The binder, an antibody Fv, covered a patch of helix and neighbouring strands on a PadR N-terminal domain-containing transcription regulator from Cytophagales. The helix offered a mixture of nonpolar, polar and charged side chains, while the strands and nearby loops made up most of the remaining surface.

Target sequence: MKKLKLGAFEELVLLTTGVLQDNAYGVTIKLELEEQLNKSISLGALYSALQRLEEKGWVNSRIGGITEKQGGRRKQYFDITKEGMSILDEVRAMRNSLFDRLPQAKINLIKP

Starting design: VH: EVTLKESGPALVKPTQTLTLTCTFSGFSLSTGGKHVGWIRQPPGKALEWLANIWYNDEKLYNPSLKNRLTISKDTSKNQVVLTMTNMDPVDTATYYCARIVMGTASVWGQGTMVTVSS VL: DIQMTQSPSSLSASVGDRVTITCLASEDIEFRLAWYQQKPGKAPKLLIYAADDLESGVPSRFSGSGSGTDYTLTISSLQPEDFATYYCQQYNVFSFTFGGGTKVEIK

Folding the sequences together gives this model.
């Protein structure tokens, strides 16, 4: 069982990277997160999270394949790894287990 | 613990080919998110990035040197090899291998000094 | 290539001083800037990544700031072990490039 920390923002970034598949780079991840959260996301915070995720082995960074090479202008893409998928599943299972133990009557009182 | 160590000749004659080996432990290039790079530093001068190799065998080279550089890996031995052709005295430097995270060198080898002279 | 201009090239300071080193990129590098410390005879050590995040184990007296093309490393209270050469590095565009370095010497 993996016991490594996955912060709340890191989890969102990792999920978004996985959702975007082979089109995940700084701008697309930022825009998708901002749409989901209805708030502005700092690029600095995003790149910080992506770097921590790569250090943990949960994303890979890569330089885009055959693209325009004007002045070395390749985009840096991010792919979720098998290990990244595994940690997301583990965290989701733990969170769902606790959520399922909440009193049902209190959940039903929550309005959108 | 992540460690890397460079090995290769300390002295190379001009026009010869340099081959450097990086042997590492504490991570594997067979798992996602891992990649290794080479950086050099001439005596008293700034650092210069040479090449990167990813777990999936994707490779990038410094454009000013790419016709001279070849990088390869042996995942079973936890090794990365850099080959640099047509060595010249200006290539005298300390050569480092490093574990690369998102373009930063998070863990460095101790470096190996390579002198190019007659 | 993105050019990285570091200033000053050297400085002299005393223990306890606040030290500031600047790094200018030739174009926007989107916070993809790292700082390294190198002591004589040793490999560089990563201090800061993503412009302002401290690498694990780095003392809190080190801080980074900046955006766009302008970035700064600050040491709030210089310690004897901080006398070293410091390099900035951009990793927005391959080939990744380093600044020319700033040597911090004891006054």
């Amino acid at each position: 069982m993996k016991k490594l920390k996955l912060g709340a923002f890191e989890e969102l970034v990792l999920l978004t990277t996985g959702v975007l598949q082979d089109n995940a780079y700084g701008v697309t991840i930022k825009l998708e997160l901002e749409e989901q959260l209805n708030k502005s996301i700092s690029l600095g915070a995003l790149y910080s999270a992506l770097q921590r995720l790569e250090e943990k082995g949960w994303v890979n960074s890569r330089i885009g394949g055959i693209t325009e090479k004007q002045g070395g202008r390749r985009k840096q893409y991010f792919d979720i790894t098998k290990e990244g998928m595994s940690i997301l599943d583990e965290v989701r299972a733990m969170r769902n287990s606790l959520f399922d133990r909440l009193p049902q009557a209190k959940i039903n009182l929550i309005k959108p | 613990e992540v460690t890397l160590k460079e090995s290769g000749p300390a002295l190379v004659k001009p026009t010869q080919t340099l081959t450097l080996t990086c042997t590492f432990s504490g991570f594997s290039l067979s798992t996602g998110g891992k990649h290794v790079g080479w950086i050099r530093q001439p005596p008293g001068k700034a650092l210069e990035w040479l090449a990167n190799i990813w777990y999936n065998d994707e490779k990038l080279y410094n454009p000013s040197l790419k016709n001279r550089l070849t990088i390869s890996k042996d995942t079973s031995k936890n090794q990365v090899v850099l080959t640099m052709t047509n060595m010249d005295p200006v290539d005298t430097a300390t050569y480092y291998c490093a574990r690369i995270v998102m373009g930063t060198a998070s863990v460095w080898g101790q470096g190996t000094m390579v002198t190019v002279s007659s | 290539d993105i050019q990285m201009t570091q200033s000053p090239s050297s400085l002299s300071a005393s223990v306890g001083d606040r030290v500031t080193i600047t790094c200018l990129a030739s174009e926007d590098i989107e916070f993809r800037l790292a700082w390294y410390q190198q002591k004589p005879g040793k490999a560089p050590k990563l201090l800061i990544y993503a412009a302002d995040d401290l690498e694990s184990g780095v003392p809190s007296r080190f801080s980074g700031s900046g955006s766009g093309t302008d970035y700064t490393l600050t040491i709030s209270s210089l310690q004897p072990e901080d006398f070293a050469t410091y390099y900035c590095q951009q990793y927005n565009v391959f080939s990744f490039t380093f600044g020319g370095g700033t040597k911090v010497e004891i006054k």

Binder residues are marked HC (heavy chain) or LC (light chain) and numbered sequentially along each chain, not by an antibody scheme. All structures and outcomes came from computational predictions of the complex, and none was measured. Each design was compared with its parent sequence, the best one up to that point.

In the starting model, the light chain and the third heavy-chain loop lay along the helix. HC M102 nestled among target Y47, L50, Q51 and F78, and the first two heavy-chain loops reached the strand running through target N60 and I63.

## Design 1: HC 54 and LC 91

Mutating W to G at HC position 54 and Y to F at LC position 91 gave a poorer predicted binder. In the parent sequence, HC W54 had rested against target I63, and LC Y91 had both packed against and hydrogen-bonded to target Q51. Glycine removed the first side chain entirely, while phenylalanine kept the second ring but lacked its hydroxyl. Either change could have mattered, but the variant could not be placed reliably on the target, so its contacts were unknown. Neither mutation was kept.

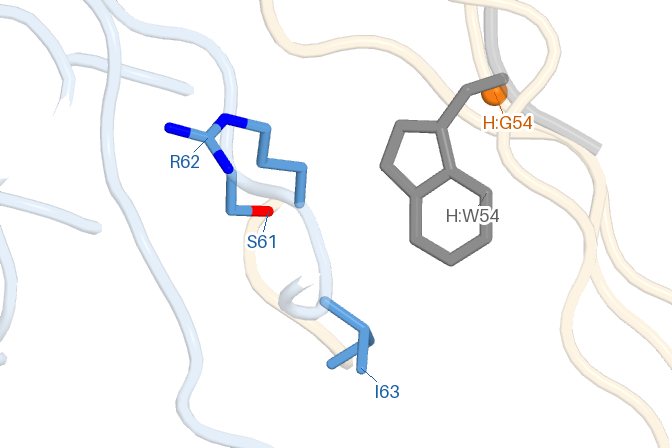
W to G at HC 54 is overlaid on the parent's pose near target S61, R62 and I63, with the old side chain gray, the new residue orange and the target's residues blue. Here and below, any dashes link polar atoms that lie close in one sampled model; the description keeps to bonds found in a majority of the models.

## Design 2: HC 32 and HC 35

G to N at HC position 32, together with H to Y at HC position 35, brought a large predicted loss. Both original residues had only grazed the target, HC G32 at G57 and N60, and HC H35 at E54 and S61. Such faint contacts did not explain the result, and no dependable model of the new complex emerged. Both replacements were larger, so a rigid tyrosine ring may have fitted badly, or the loop may have needed its glycine. The parent sequence stayed.

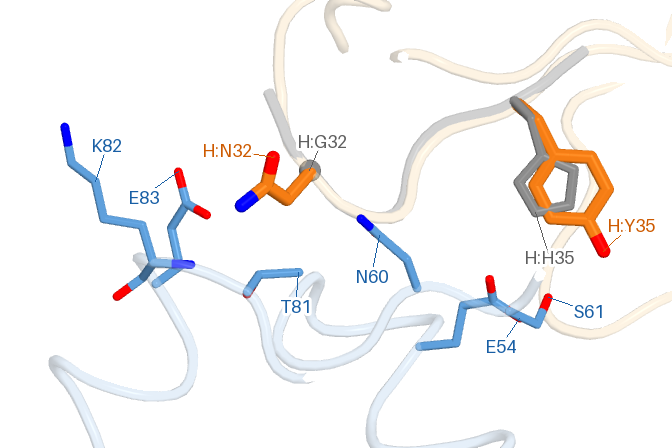
G to N at HC 32 and H to Y at HC 35 are overlaid on the parent's pose beside target E54, N60, S61 and E83.

## Design 3: HC 99 and LC 31

With R to K at HC position 99 and F to L at LC position 31, the modelled interaction got much weaker. HC R99 had formed a salt bridge with target E55, and LC F31 had lain over target L43 and G44. Lysine preserved the charge and leucine the nonpolar character, yet the binding geometry became uncertain. A glycine leaves a flat spot on a helix, which an aromatic ring may cover better than a branched side chain, although this pair could not separate the two effects. Both mutations were dropped.

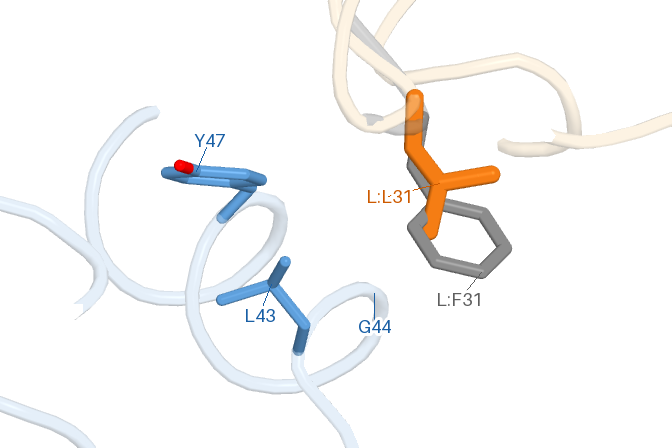
F to L at LC 31 is shown with target L43, G44 and Y47.

## Design 4: HC 99 and HC 101

Changing R to G at HC position 99 and V to I at HC position 101 left predicted binding essentially unchanged. The salt bridge to target E55 disappeared, and HC G99 made no lasting contact. Meanwhile HC I101 leaned on both target E54 and E55, where valine had leaned on E54. Either the salt bridge was worth little here or the extra packing offset its loss. The parent sequence was retained.

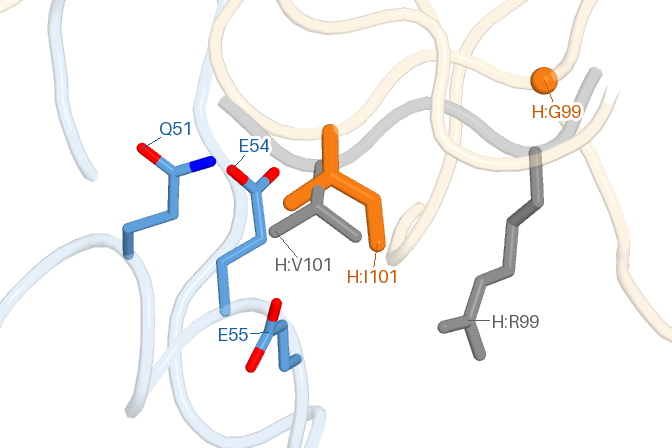
V to I at HC 101 and R to G at HC 99 appear beside target Q51, E54 and E55.

## Design 5: HC 101 and LC 53

The pairing of V to Y at HC position 101 with D to H at LC position 53 was expected to reduce affinity sharply. HC V101 had sat against target E54, while LC D53 had hydrogen-bonded to target S48 and formed a salt bridge with R52. The variant had no trustworthy placement. Plausibly, tyrosine was too bulky for a spot that had accepted isoleucine, or histidine could not replace the negative charge facing the arginine. Neither was carried forward.

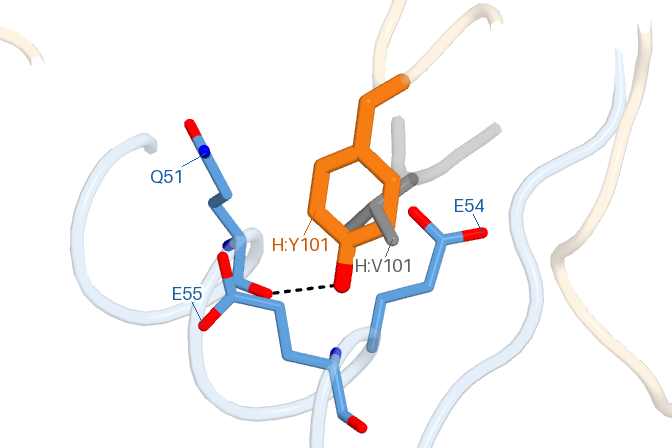
V to Y at HC 101 is drawn with target Q51, E54 and E55.

## Design 6: LC 49 and LC 91

Y to S at LC position 49 plus Y to F at LC position 91 made a far poorer predicted binder. Both tyrosines had pressed against target Q51, LC Y49 from the framework and LC Y91 from the third loop, the latter adding a hydrogen bond. Losing one ring and the other's hydroxyl may have loosened the enclosure around this glutamine, though the new complex was too uncertain to show it. The parent sequence stood.

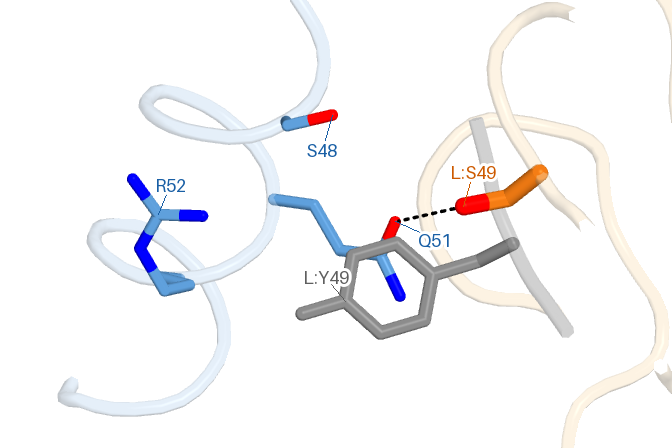
Y to S at LC 49 is shown near target S48, Q51 and R52.

## Design 7: HC 34 and LC 91

After K to H at HC position 34 and Y to R at LC position 91, the modelled interaction weakened greatly. HC K34 had merely brushed target E55 and G57, whereas LC Y91 had been closely engaged with target Q51. Arginine can donate hydrogen bonds, but it is flexible and charged, and may have been a poor substitute for the ring. With no reliable structure, a cost from losing the lysine also remained possible. The pair was discarded.

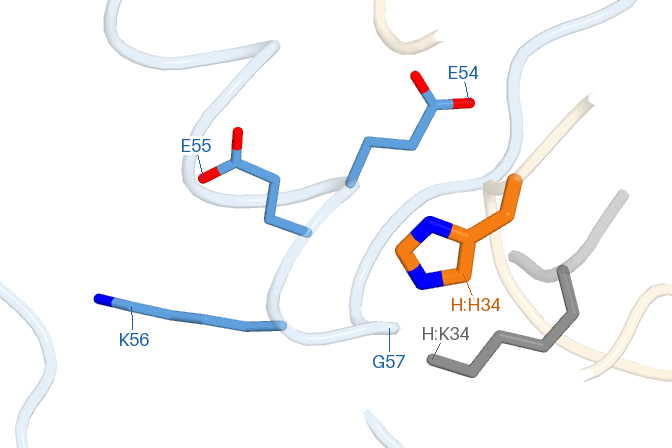
K to H at HC 34 appears with target E54, E55, K56 and G57.

## Design 8: HC 101 and HC 104

Mutating V to K at HC position 101 and T to Q at HC position 104 produced a steep predicted loss. The valine had packed against target E54, and the threonine had hydrogen-bonded to target Q51. Lysine near a glutamate might look attractive, but both mutations put long, flexible side chains where compact, branched ones had met the helix. Poor fit was only an inference, as the prediction did not settle on an arrangement. The parent sequence was unchanged.

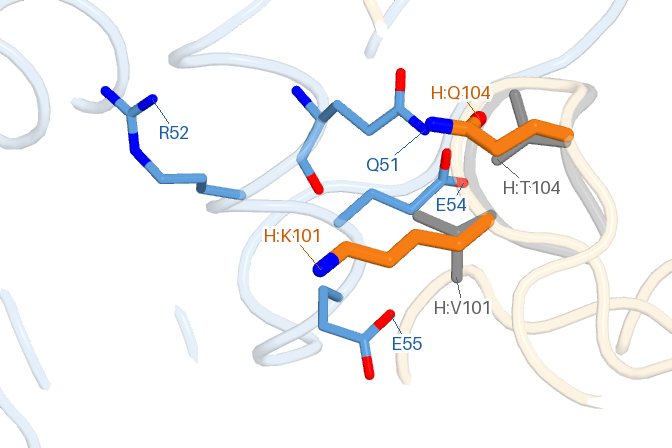
V to K at HC 101 and T to Q at HC 104 are overlaid on the parent's pose by target Q51, R52, E54 and E55.

## Design 9: HC 33 and HC 99

G to L at HC position 33, combined with R to G at HC position 99, yielded a better predicted binder. The backbone hydrogen bond from HC G33 to target N60 was lost, as was the salt bridge from HC R99 to target E55, and neither new residue touched the target consistently. Elsewhere, HC Y55 gained packing against target R62. The loops may have shifted favourably, but contacts at the mutated positions did not explain the gain. This design became the parent sequence.

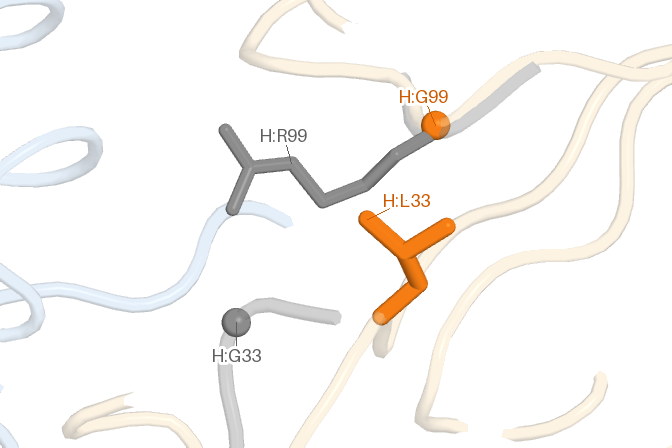
G to L at HC 33 and R to G at HC 99 are shown with the two binders superimposed and no target residue close enough to draw.

## Design 10: HC 34 and LC 53

K to N at HC position 34 and D to H at LC position 53 were together expected to reduce affinity greatly. HC K34 had made only glancing contact with target N60, while LC D53 had still held target S48 and R52. The new contacts could not be assigned. Histidine at LC 53 had also featured in design 5, which suggested that the aspartate mattered, although it was never changed alone. Both mutations were set aside.

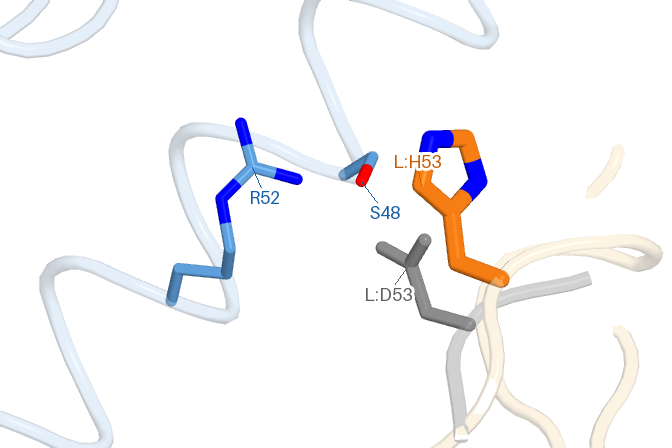
D to H at LC 53 is drawn beside target S48 and R52.

## Design 11: HC 54 and LC 91

With W to E at HC position 54 and Y to F at LC position 91, the design was a much poorer predicted binder. HC W54 had lain against target R62 and I63, and LC Y91 had kept its packing and hydrogen bond with target Q51. Glutamate might in principle have paired with R62, but no credible complex supported that. Every design altering LC Y91 had so far brought a predicted loss, pointing to the tyrosine without clearing the glutamate. Design 9 remained the parent sequence.

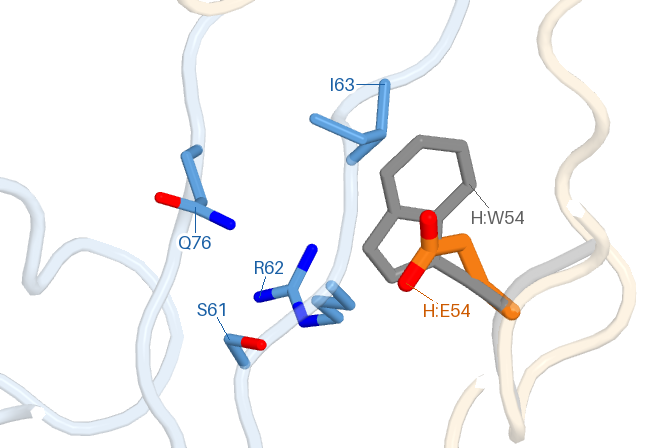
W to E at HC 54 is overlaid on the parent's pose near target S61, R62, I63 and Q76.

## Design 12: HC 33 and HC 55

Changing L to G at HC position 33 and Y to T at HC position 55 strengthened the modelled interaction. HC L33 had lacked a stable contact, and the restored glycine just skimmed target E54 and N60. HC Y55 had packed against target N60 and R62 and hydrogen-bonded to D79, whereas the smaller threonine hydrogen-bonded to N60.

Nearby, HC N56 lost its packing against target R62, and HC K34 gained a salt bridge with target E55. That bridge may have helped by giving E55 the positive partner it had lost with HC R99. Both mutations entered the parent sequence.

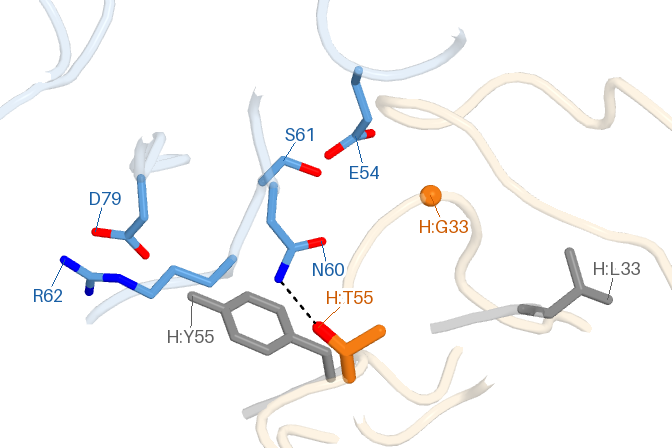
Y to T at HC 55 and L to G at HC 33 appear with target E54, N60, R62 and D79.

## Design 13: LC 49 and LC 50

Y to L at LC position 49 and A to H at LC position 50 led to a large predicted loss. LC Y49 had flanked target Q51, and the methyl group of LC A50 had fitted against target S48. Histidine may have been too large to sit so near the helix, and leucine lacked the tyrosine's flat face. The variant's position on the target was too doubtful to check either idea, and it was not carried forward.

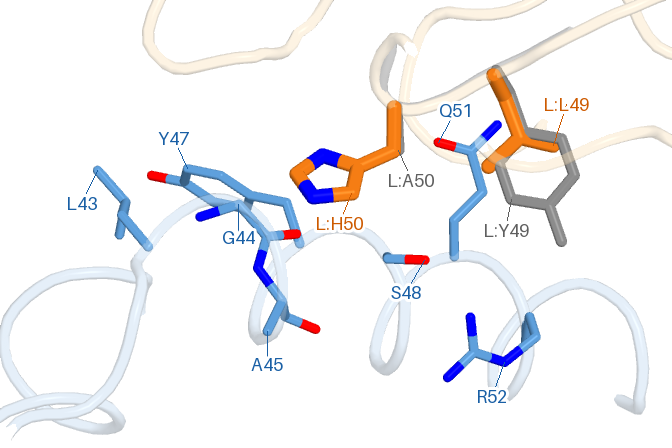
A to H at LC 50 and Y to L at LC 49 are overlaid on the parent's pose alongside target Y47, S48, Q51 and R52.

## Design 14: HC 35 and HC 54

The combination of H to K at HC position 35 and W to Q at HC position 54 was expected to enhance affinity. In the parent sequence, HC H35 had hydrogen-bonded to target S61, including its backbone. Lysine kept those bonds and added a salt bridge with target E54. HC Q54 gave up the tryptophan's packing against target I63 and only lightly met N60, S61 and R62.

Elsewhere, HC K34 traded its salt bridge with target E55 for a hydrogen bond to that residue's backbone, and target R74 lost a salt bridge with HC E58 and packing with HC L60. The reach and charge of the new lysine offered the likeliest explanation for the gain, but neither mutation was tested alone. Both were kept.

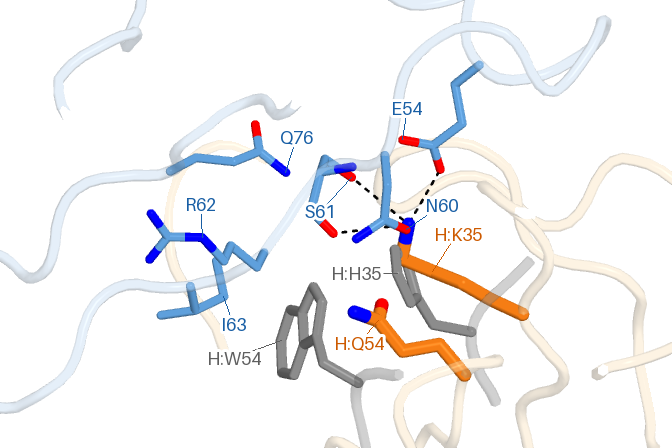
H to K at HC 35 and W to Q at HC 54 are shown with target E54, N60, S61, R62 and I63.

## Design 15: HC 55 and HC 99

T to Y at HC position 55 and G to R at HC position 99 gave a predicted gain. By this stage neither HC T55 nor HC G99 had a persistent contact. The tyrosine packed against target N60, and the arginine re-formed its salt bridge with target E55. Both were starting residues whose removal had accompanied earlier gains, so their value probably depended on their neighbours. This design replaced the parent sequence.

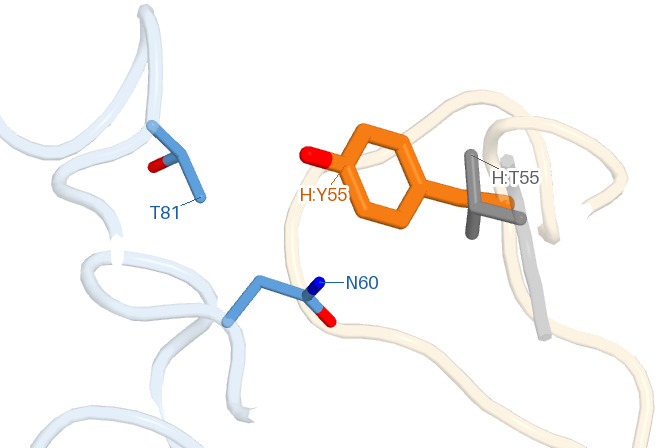
T to Y at HC 55 is drawn with target N60 and T81.

## The resulting sequence

Design 15 was the best overall and a far better predicted binder than the start, with a confidently modelled interface. It differed from the start only by H to K at HC position 35 and W to Q at HC position 54.

Final design: VH: EVTLKESGPALVKPTQTLTLTCTFSGFSLSTGGKKVGWIRQPPGKALEWLANIQYNDEKLYNPSLKNRLTISKDTSKNQVVLTMTNMDPVDTATYYCARIVMGTASVWGQGTMVTVSS VL: DIQMTQSPSSLSASVGDRVTITCLASEDIEFRLAWYQQKPGKAPKLLIYAADDLESGVPSRFSGSGSGTDYTLTISSLQPEDFATYYCQQYNVFSFTFGGGTKVEIK

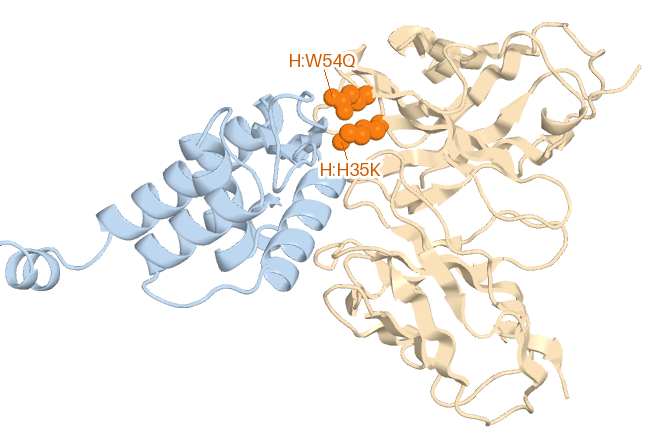
The whole final complex is shown with the target pale blue, the binder pale orange and the side chains that differ from the start as orange spheres.

## What the predictions favoured

Along the helix, the predictions favoured a close enclosure of target Q51, with tyrosines at LC 49 and LC 91, a small hydrogen-bonding residue at HC 104 and a branched nonpolar one at HC 101. They also favoured an aromatic ring at LC 31 over target L43 and G44, and a small residue at LC 50 against S48. HC M102, LC E30 and LC R32 engaged target Y47 but were never varied.

The best model matched the helix's charges, with LC D53 opposite target R52, HC K35 opposite E54 and HC R99 opposite E55, although the last pairing was dispensable in some backgrounds. On the strand, HC K35 hydrogen-bonded to target N60 and S61, HC Y55 and HC L60 supplied packing, and HC 54 did not need to be aromatic when lysine occupied HC 35.

Because mutations came in pairs, the warnings for single positions remained inferences. The predictions argued against replacing either light-chain tyrosine around target Q51, removing the negative charge at LC 53, or putting bulky or long side chains at LC 50, HC 101 and HC 104, where compact ones met the helix.